Student: Which surface of the target, a DUF2384 domain-containing protein from a Gemmatimonadota bacterium, does this nanobody cover?
Target: MSKLEAHATDRTIMMLDRLRGIFDSDAEISRALGVDPAQLSPWRRGQEPSDPAWDRLVDLFAVVSKLEGFYSPARTRTWLEGINAHLGDRSPLYLIRHGDTGEVISAIHATKAGAYV
Starting nanobody: QVQLVESGGGLVQVGGSLRLSCVVSGSISSISLMGWYRQAPGKRREMVADIFSDGVTFYAGSVKGRFTISRDNAKKTSYLQMNNVKPEDTGVYYCRLYSGSHYWGQGTQVTVSS

The two are predicted to dock like this:
Amino acid sequence: MSKLEAHATDRTIMMLDRLRGIFDSDAEISRALGVDPAQLSPWRRGQEPSDPAWDRLVDLFAVVSKLEGFYSPARTRTWLEGINAHLGDRSPLYLIRHGDTGEVISAIHATKAGAYV
Amino acid sequence: QVQLVESGGGLVQVGGSLRLSCVVSGSISSISLMGWYRQAPGKRREMVADIFSDGVTFYAGSVKGRFTISRDNAKKTSYLQMNNVKPEDTGVYYCRLYSGSHYWGQGTQVTVSS
Repeated sequence: MSKLEAHATDRTIMMLDRLRGIFDSDAEISRALGVDPAQLSPWRRGQEPSDPAWDRLVDLFAVVSKLEGFYSPARTRTWLEGINAHLGDRSPLYLIRHGDTGEVISAIHATKAGAYV
Repeated sequence: QVQLVESGGGLVQVGGSLRLSCVVSGSISSISLMGWYRQAPGKRREMVADIFSDGVTFYAGSVKGRFTISRDNAKKTSYLQMNNVKPEDTGVYYCRLYSGSHYWGQGTQVTVSS
């Protein structure tokens, strides 16, 4: 199966399938994204997300991808949900839902570099 | 500061070809996603093509088979090869990228003349 040329609606499905490696259900993904759980089934059938929903999906996908190989799936979930002092006592998911994913990415880079020493 | 600079736009005859480039300048780490969007007069901006860091590509149905997106990670550049262009391809083409934040270029005009 060629991975170099796919239909645009497949990009959403690819990201959702990758996120299912971290989250146990589409309902959990929808909660992480802060979107109505009813939205994900139409997305899997080829409905494009709204622009804000798409941006949030890319944000969550990028965060999960940067943690791949560094944390287990279970630790990734715990980290995303947990209150984090380096993020001003907010969770990474809170920041992602509020458009502040850059802070989450910076925290991941610092964690990987051992900067909390 | 991060800047996206598009180039390669202009006038092209129906059935012709153009190659758009988007060069990223400024301090930016790894780029997860690079893409191209376009906006025709009076219409919403629409996705044309995306390419992820692992080389997987996605296209709008209206351009699949005619346009090819590619990226050069070392040069932080994406390319859009537009072949067999049609009048409906006329519009402003915007580069976008994601690297912890979403960035957009200023756009480059493509005009397809008959």

Tutor: A mostly helical face, with greasy methionines and valine among charged residues. Structures and outcomes here are computed, not measured. Numbering is sequential, not an antibody scheme, and each mutant is compared with the baseline, the best design so far.

Student: Binder F52 in CDR2 rests on target M14, M15 and F61. In CDR3, Y98 touches target V58, D59 and A62, and G100 hydrogen-bonds to target G102. How would you characterise F52→W + Y98→Q + G100→K?

Tutor: Predicted binding is greatly impaired, with no reliable pose. Losing the ring at 98 may contribute.

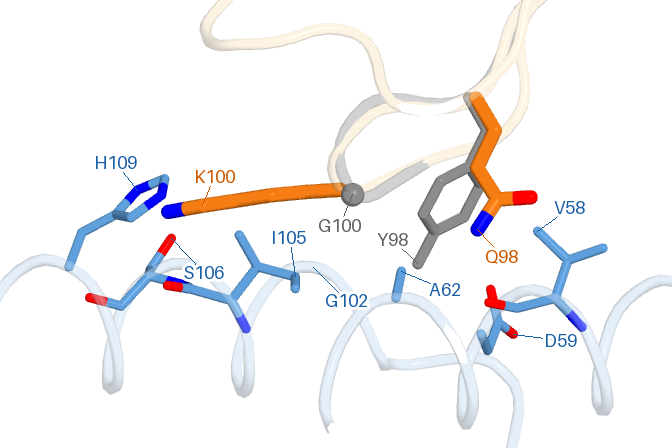
Y98→Q + G100→K overlaid near target V58, D59 and G102, with old side chains gray, new ones orange and the target blue. Throughout, dashed lines are the polar contacts of just the one model drawn; the text goes by what most predictions agree on, which may be fewer bonds.

Student: Binder F58 in CDR2 lies against target A6, D10, R11 and M14. Would dropping F52→Y + F58→A mean missing a better binder?

Tutor: No, predicted binding declines sharply and placement is uncertain. Alanine probably leaves that patch uncovered.

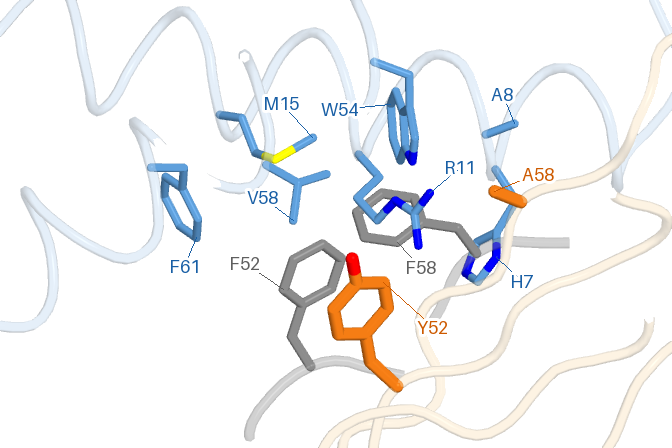
F52→Y + F58→A near target R11, M15 and F61.

Student: In CDR2, G55 has no steady contact, while Y59 touches target E5 and pairs backbones with A6 and A8. What's the likely effect of G55→F + F58→R + Y59→L?

Tutor: A large predicted loss, without a dependable pose. The new arginine might repel target R11.

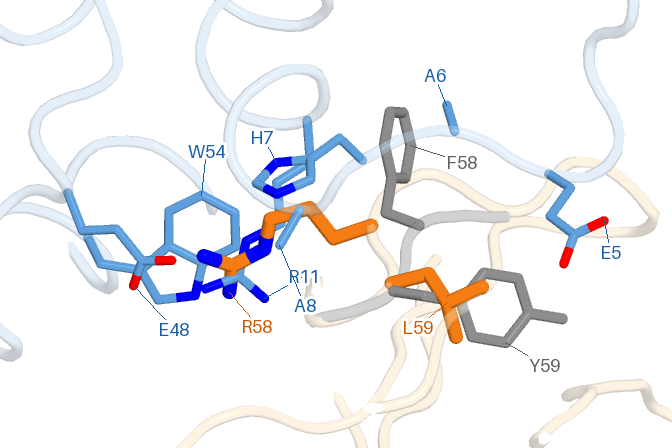
F58→R + Y59→L overlaid near target E5, A6 and R11.

Student: In CDR1, S30 hydrogen-bonds to target K66 and L33 touches target V58. Does S30→G + L33→F + Y59→D outperform the baseline?

Tutor: It is predicted to underperform badly, finding no clear pose. Aspartate beside target E5 could be unfavorable.

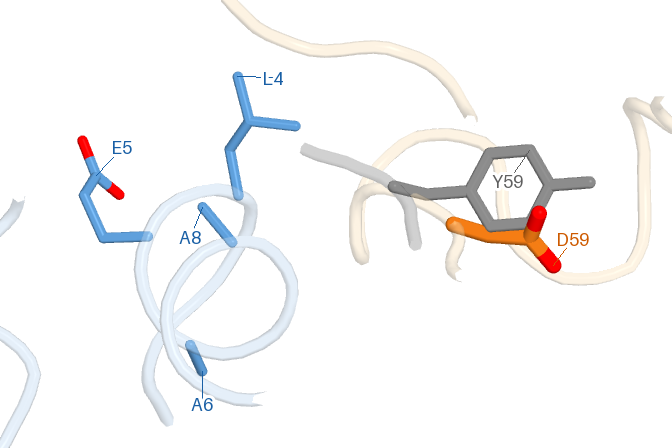
Y59→D near target E5, A6 and A8.

Student: Binder D50 in CDR2 forms a salt bridge with target R11. Is D50→I + G55→I + Y98→R a gain-of-binding mutant?

Tutor: No, it loses heavily in the prediction. No pose is trustworthy, but isoleucine cannot supply that bridge.

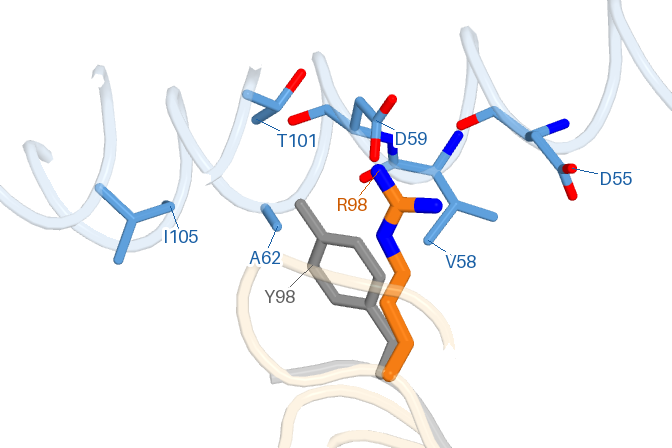
Y98→R overlaid near target D55, V58 and D59.

Student: Binder T57 in CDR2 hydrogen-bonds to target L4's backbone. Characterise T57→Q + Y59→L + Y98→R.

Tutor: Greatly impaired predicted binding, with the pose unresolved. Both tyrosines go, perhaps loosening two separate patches.

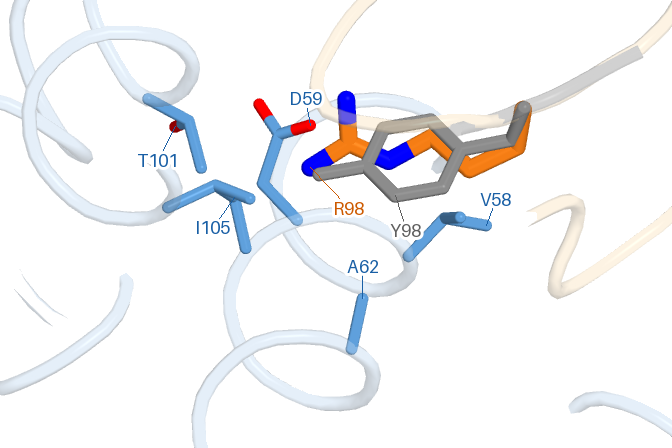
Y98→R overlaid near target V58, D59 and A62.

Student: I'm tempted to drop D50→E + G55→P + Y98→R, which alters the residues facing target R11 and D59. Would I miss anything?

Tutor: No, predicted binding declines and the pose is unsure. The acid remains, but its extra length, proline's stiffness or the missing ring could hurt.

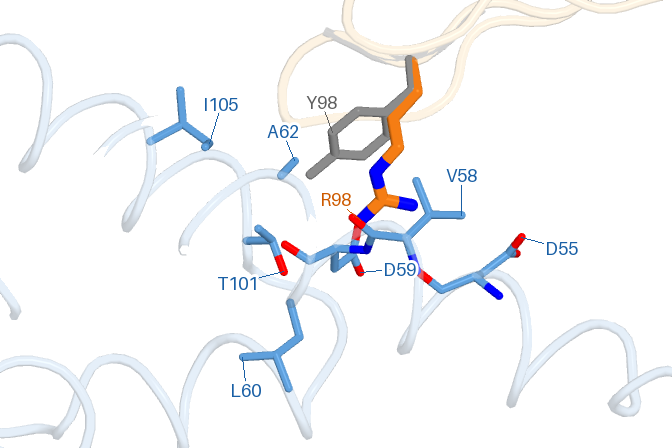
Y98→R overlaid near target D55, D59 and A62.

Student: Binder R96 in CDR3 touches target W54 and salt-bridges to target D55. What might F52→I + F58→Y + R96→L do?

Tutor: Likely a large loss, with no convincing pose. Removing a charge pair and the ring at 52 could explain it.

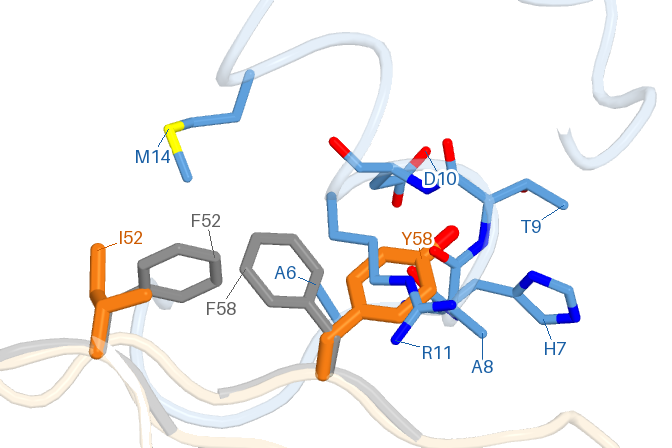
F58→Y + F52→I overlaid near target D10, R11 and M14.

Student: Does S30→I + Y59→E, changing the contacts with target K66 and E5, beat the baseline?

Tutor: No, it underperforms in the prediction and lacks a firm pose. Again, an acid near target E5 is suspect.

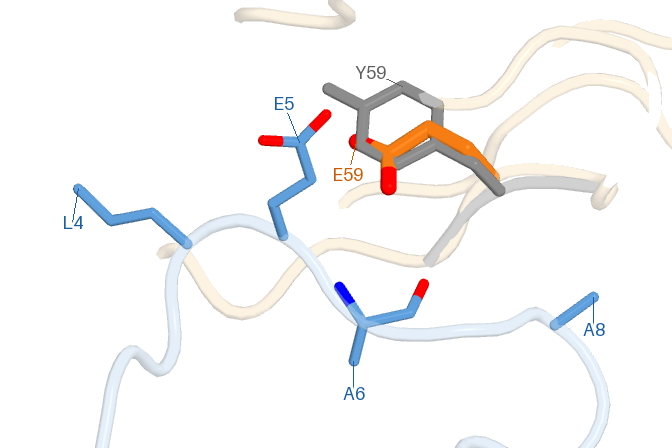
Y59→E overlaid near target E5, A6 and A8.

Student: Both CDR2 phenylalanines touch target M14. Should F52→W + F58→Y count as gaining binding?

Tutor: Yes, the predicted gain is large, making this the baseline. W52 keeps target M14, M15 and F61 and adds W54, while Y58 trades target M14 for H7. Binder S30 and L33 lose their earlier contacts. Larger rings may cover this face better, though neither mutation is isolated.

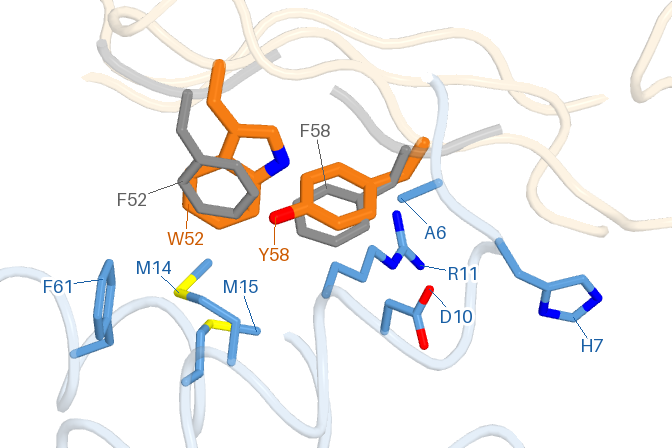
F58→Y + F52→W near target H7, R11, M14 and F61.

Student: Binder H102 in CDR3 starts out against target D55 and V58, hydrogen-bonding to D59. Characterise Y59→M + H102→E.

Tutor: Predicted binding is severely impaired, with no settled pose. The two target aspartates would plausibly repel glutamate.

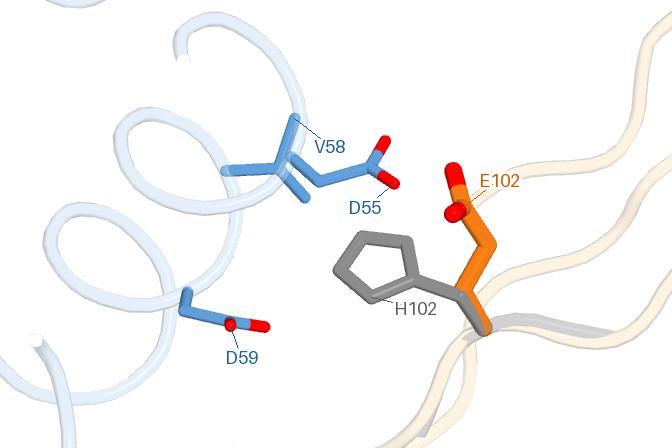
H102→E overlaid near target D55, V58 and D59.

Student: Binder S30 now lacks a steady partner, W52 covers the methionines, and G100 grazes target G102 and I105. Can I drop S30→I + W52→F + G100→E?

Tutor: Keep it: it is predicted to bind better and becomes the baseline. I30 lies against target K66 and I105, F52 swaps target W54 for R11, and E100 touches target G102 and pairs backbones with it. Binder L33 regains target V58, and Y98 adds a hydrogen bond to target W54, though binder Y37 loses one to R11. Firmer anchoring of CDR1 and CDR3 may be the reason.

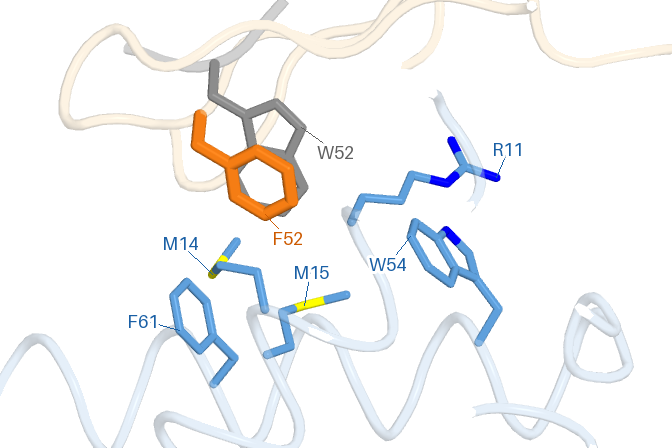
W52→F near target R11, M14, M15 and F61.

Student: Binder S29 in CDR1 brushes target I105 and H109, L33 touches V58, and E100 holds G102. What's the likely effect of S29→H + L33→I + E100→Y?

Tutor: A large predicted loss, leaving no reliable pose. Added bulk near target I105 might crowd that edge.

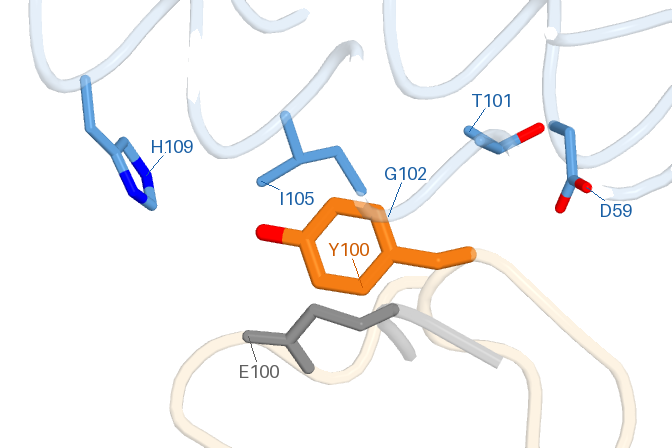
E100→Y overlaid near target G102, I105 and H109.

Student: Binder Y98 now hydrogen-bonds to target W54 and D55 and covers V58, while Y59 still meets E5. Does Y59→I + Y98→V outperform the baseline?

Tutor: No, it is predicted to do far worse, without a credible pose. Valine lacks tyrosine's reach and hydroxyl, which probably matters.

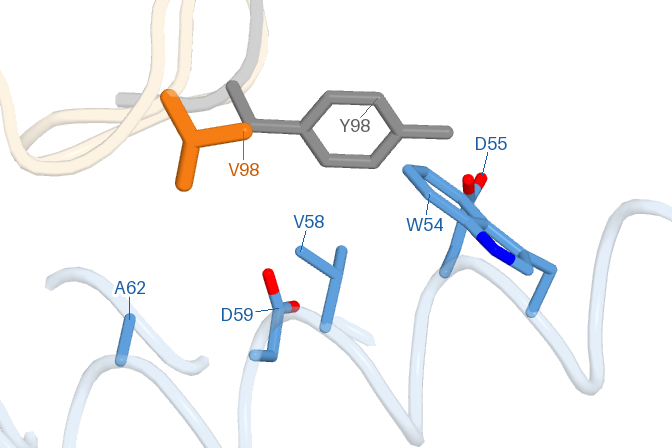
Y98→V near target W54, D55 and V58.

Student: Binder T57 pairs backbones with target A6, and Y58 covers A6, D10, R11 and M14. Is T57→A + Y58→F a gain?

Tutor: Predicted binding is neutral, so the baseline stays. A57 only skims target L4 and A6, but F58 keeps the patch and adds H7, and CDR1 picks up target H109 and A62. The hydroxyl at 58 seems dispensable.

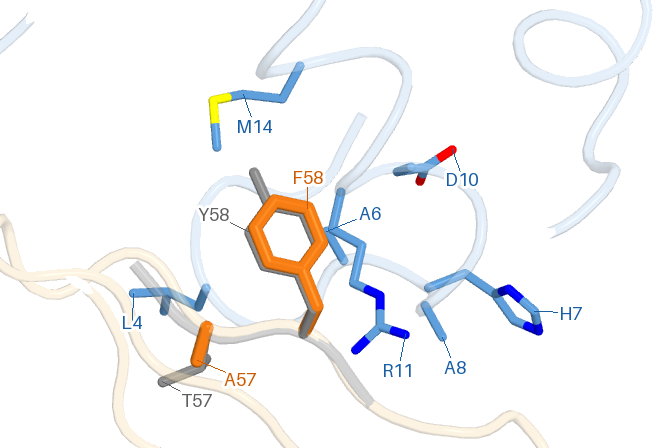
Y58→F + T57→A near target L4, A6 and R11.

Student: Binder I30 rests on target K66 and I105, and S99 in CDR3 grazes I105. Characterise I30→S + Y58→F + S99→A.

Tutor: Predicted binding is about unchanged, and the baseline holds. S30 hydrogen-bonds to target K66, F58 covers D10, R11 and M14, and A99 still grazes I105. Position 30 apparently accepts polar or greasy contact.

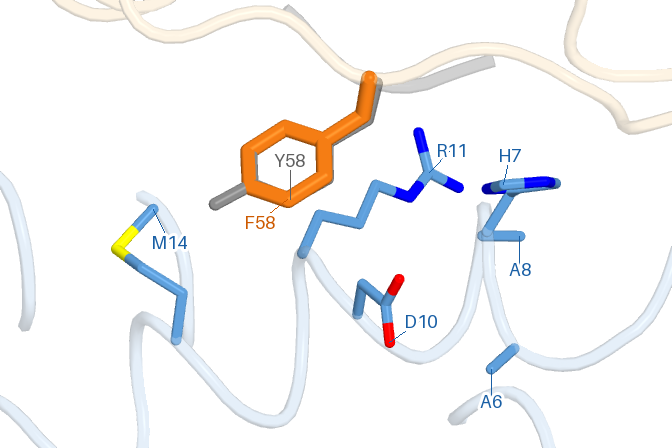
Y58→F near target D10, R11 and M14.

Student: Which design is best overall?

Tutor: The one carrying S30→I + F58→Y + G100→E, predicted to bind far better than the start, with a confident interface.
Final nanobody: QVQLVESGGGLVQVGGSLRLSCVVSGSISIISLMGWYRQAPGKRREMVADIFSDGVTYYAGSVKGRFTISRDNAKKTSYLQMNNVKPEDTGVYYCRLYSESHYWGQGTQVTVSS

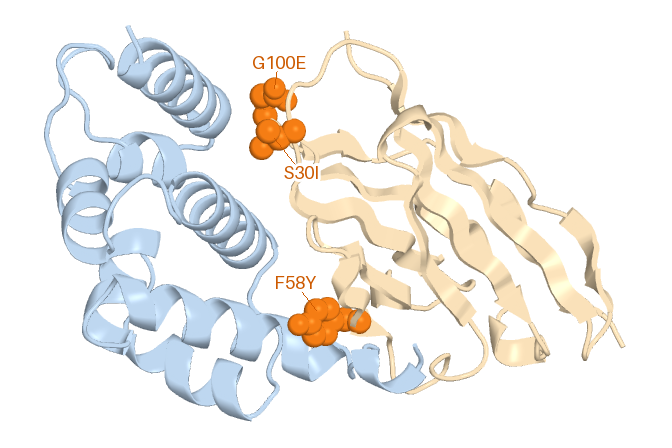
The final complex, with the target pale blue, the binder pale orange and changed side chains as orange spheres.

Student: So what does this target want?

Tutor: The predictions favor aromatic binder residues at 52 (phenylalanine or tryptophan) and 58 (tyrosine or phenylalanine), covering the target's surface around R11, M14 and M15. They favor keeping binder D50 opposite target R11, and binder R96 and H102 by target D55 and D59. Binder Y59 and Y98 look worth preserving, since every mutant replacing either fares worse. E100 appears in the best design and both its equals, while positions 30, 57 and 99 allow some latitude.

Avoid removing those rings, breaking the salt bridges, or placing like charges against target E5, R11, D55 and D59. Because the mutations come in groups, each preference remains an inference.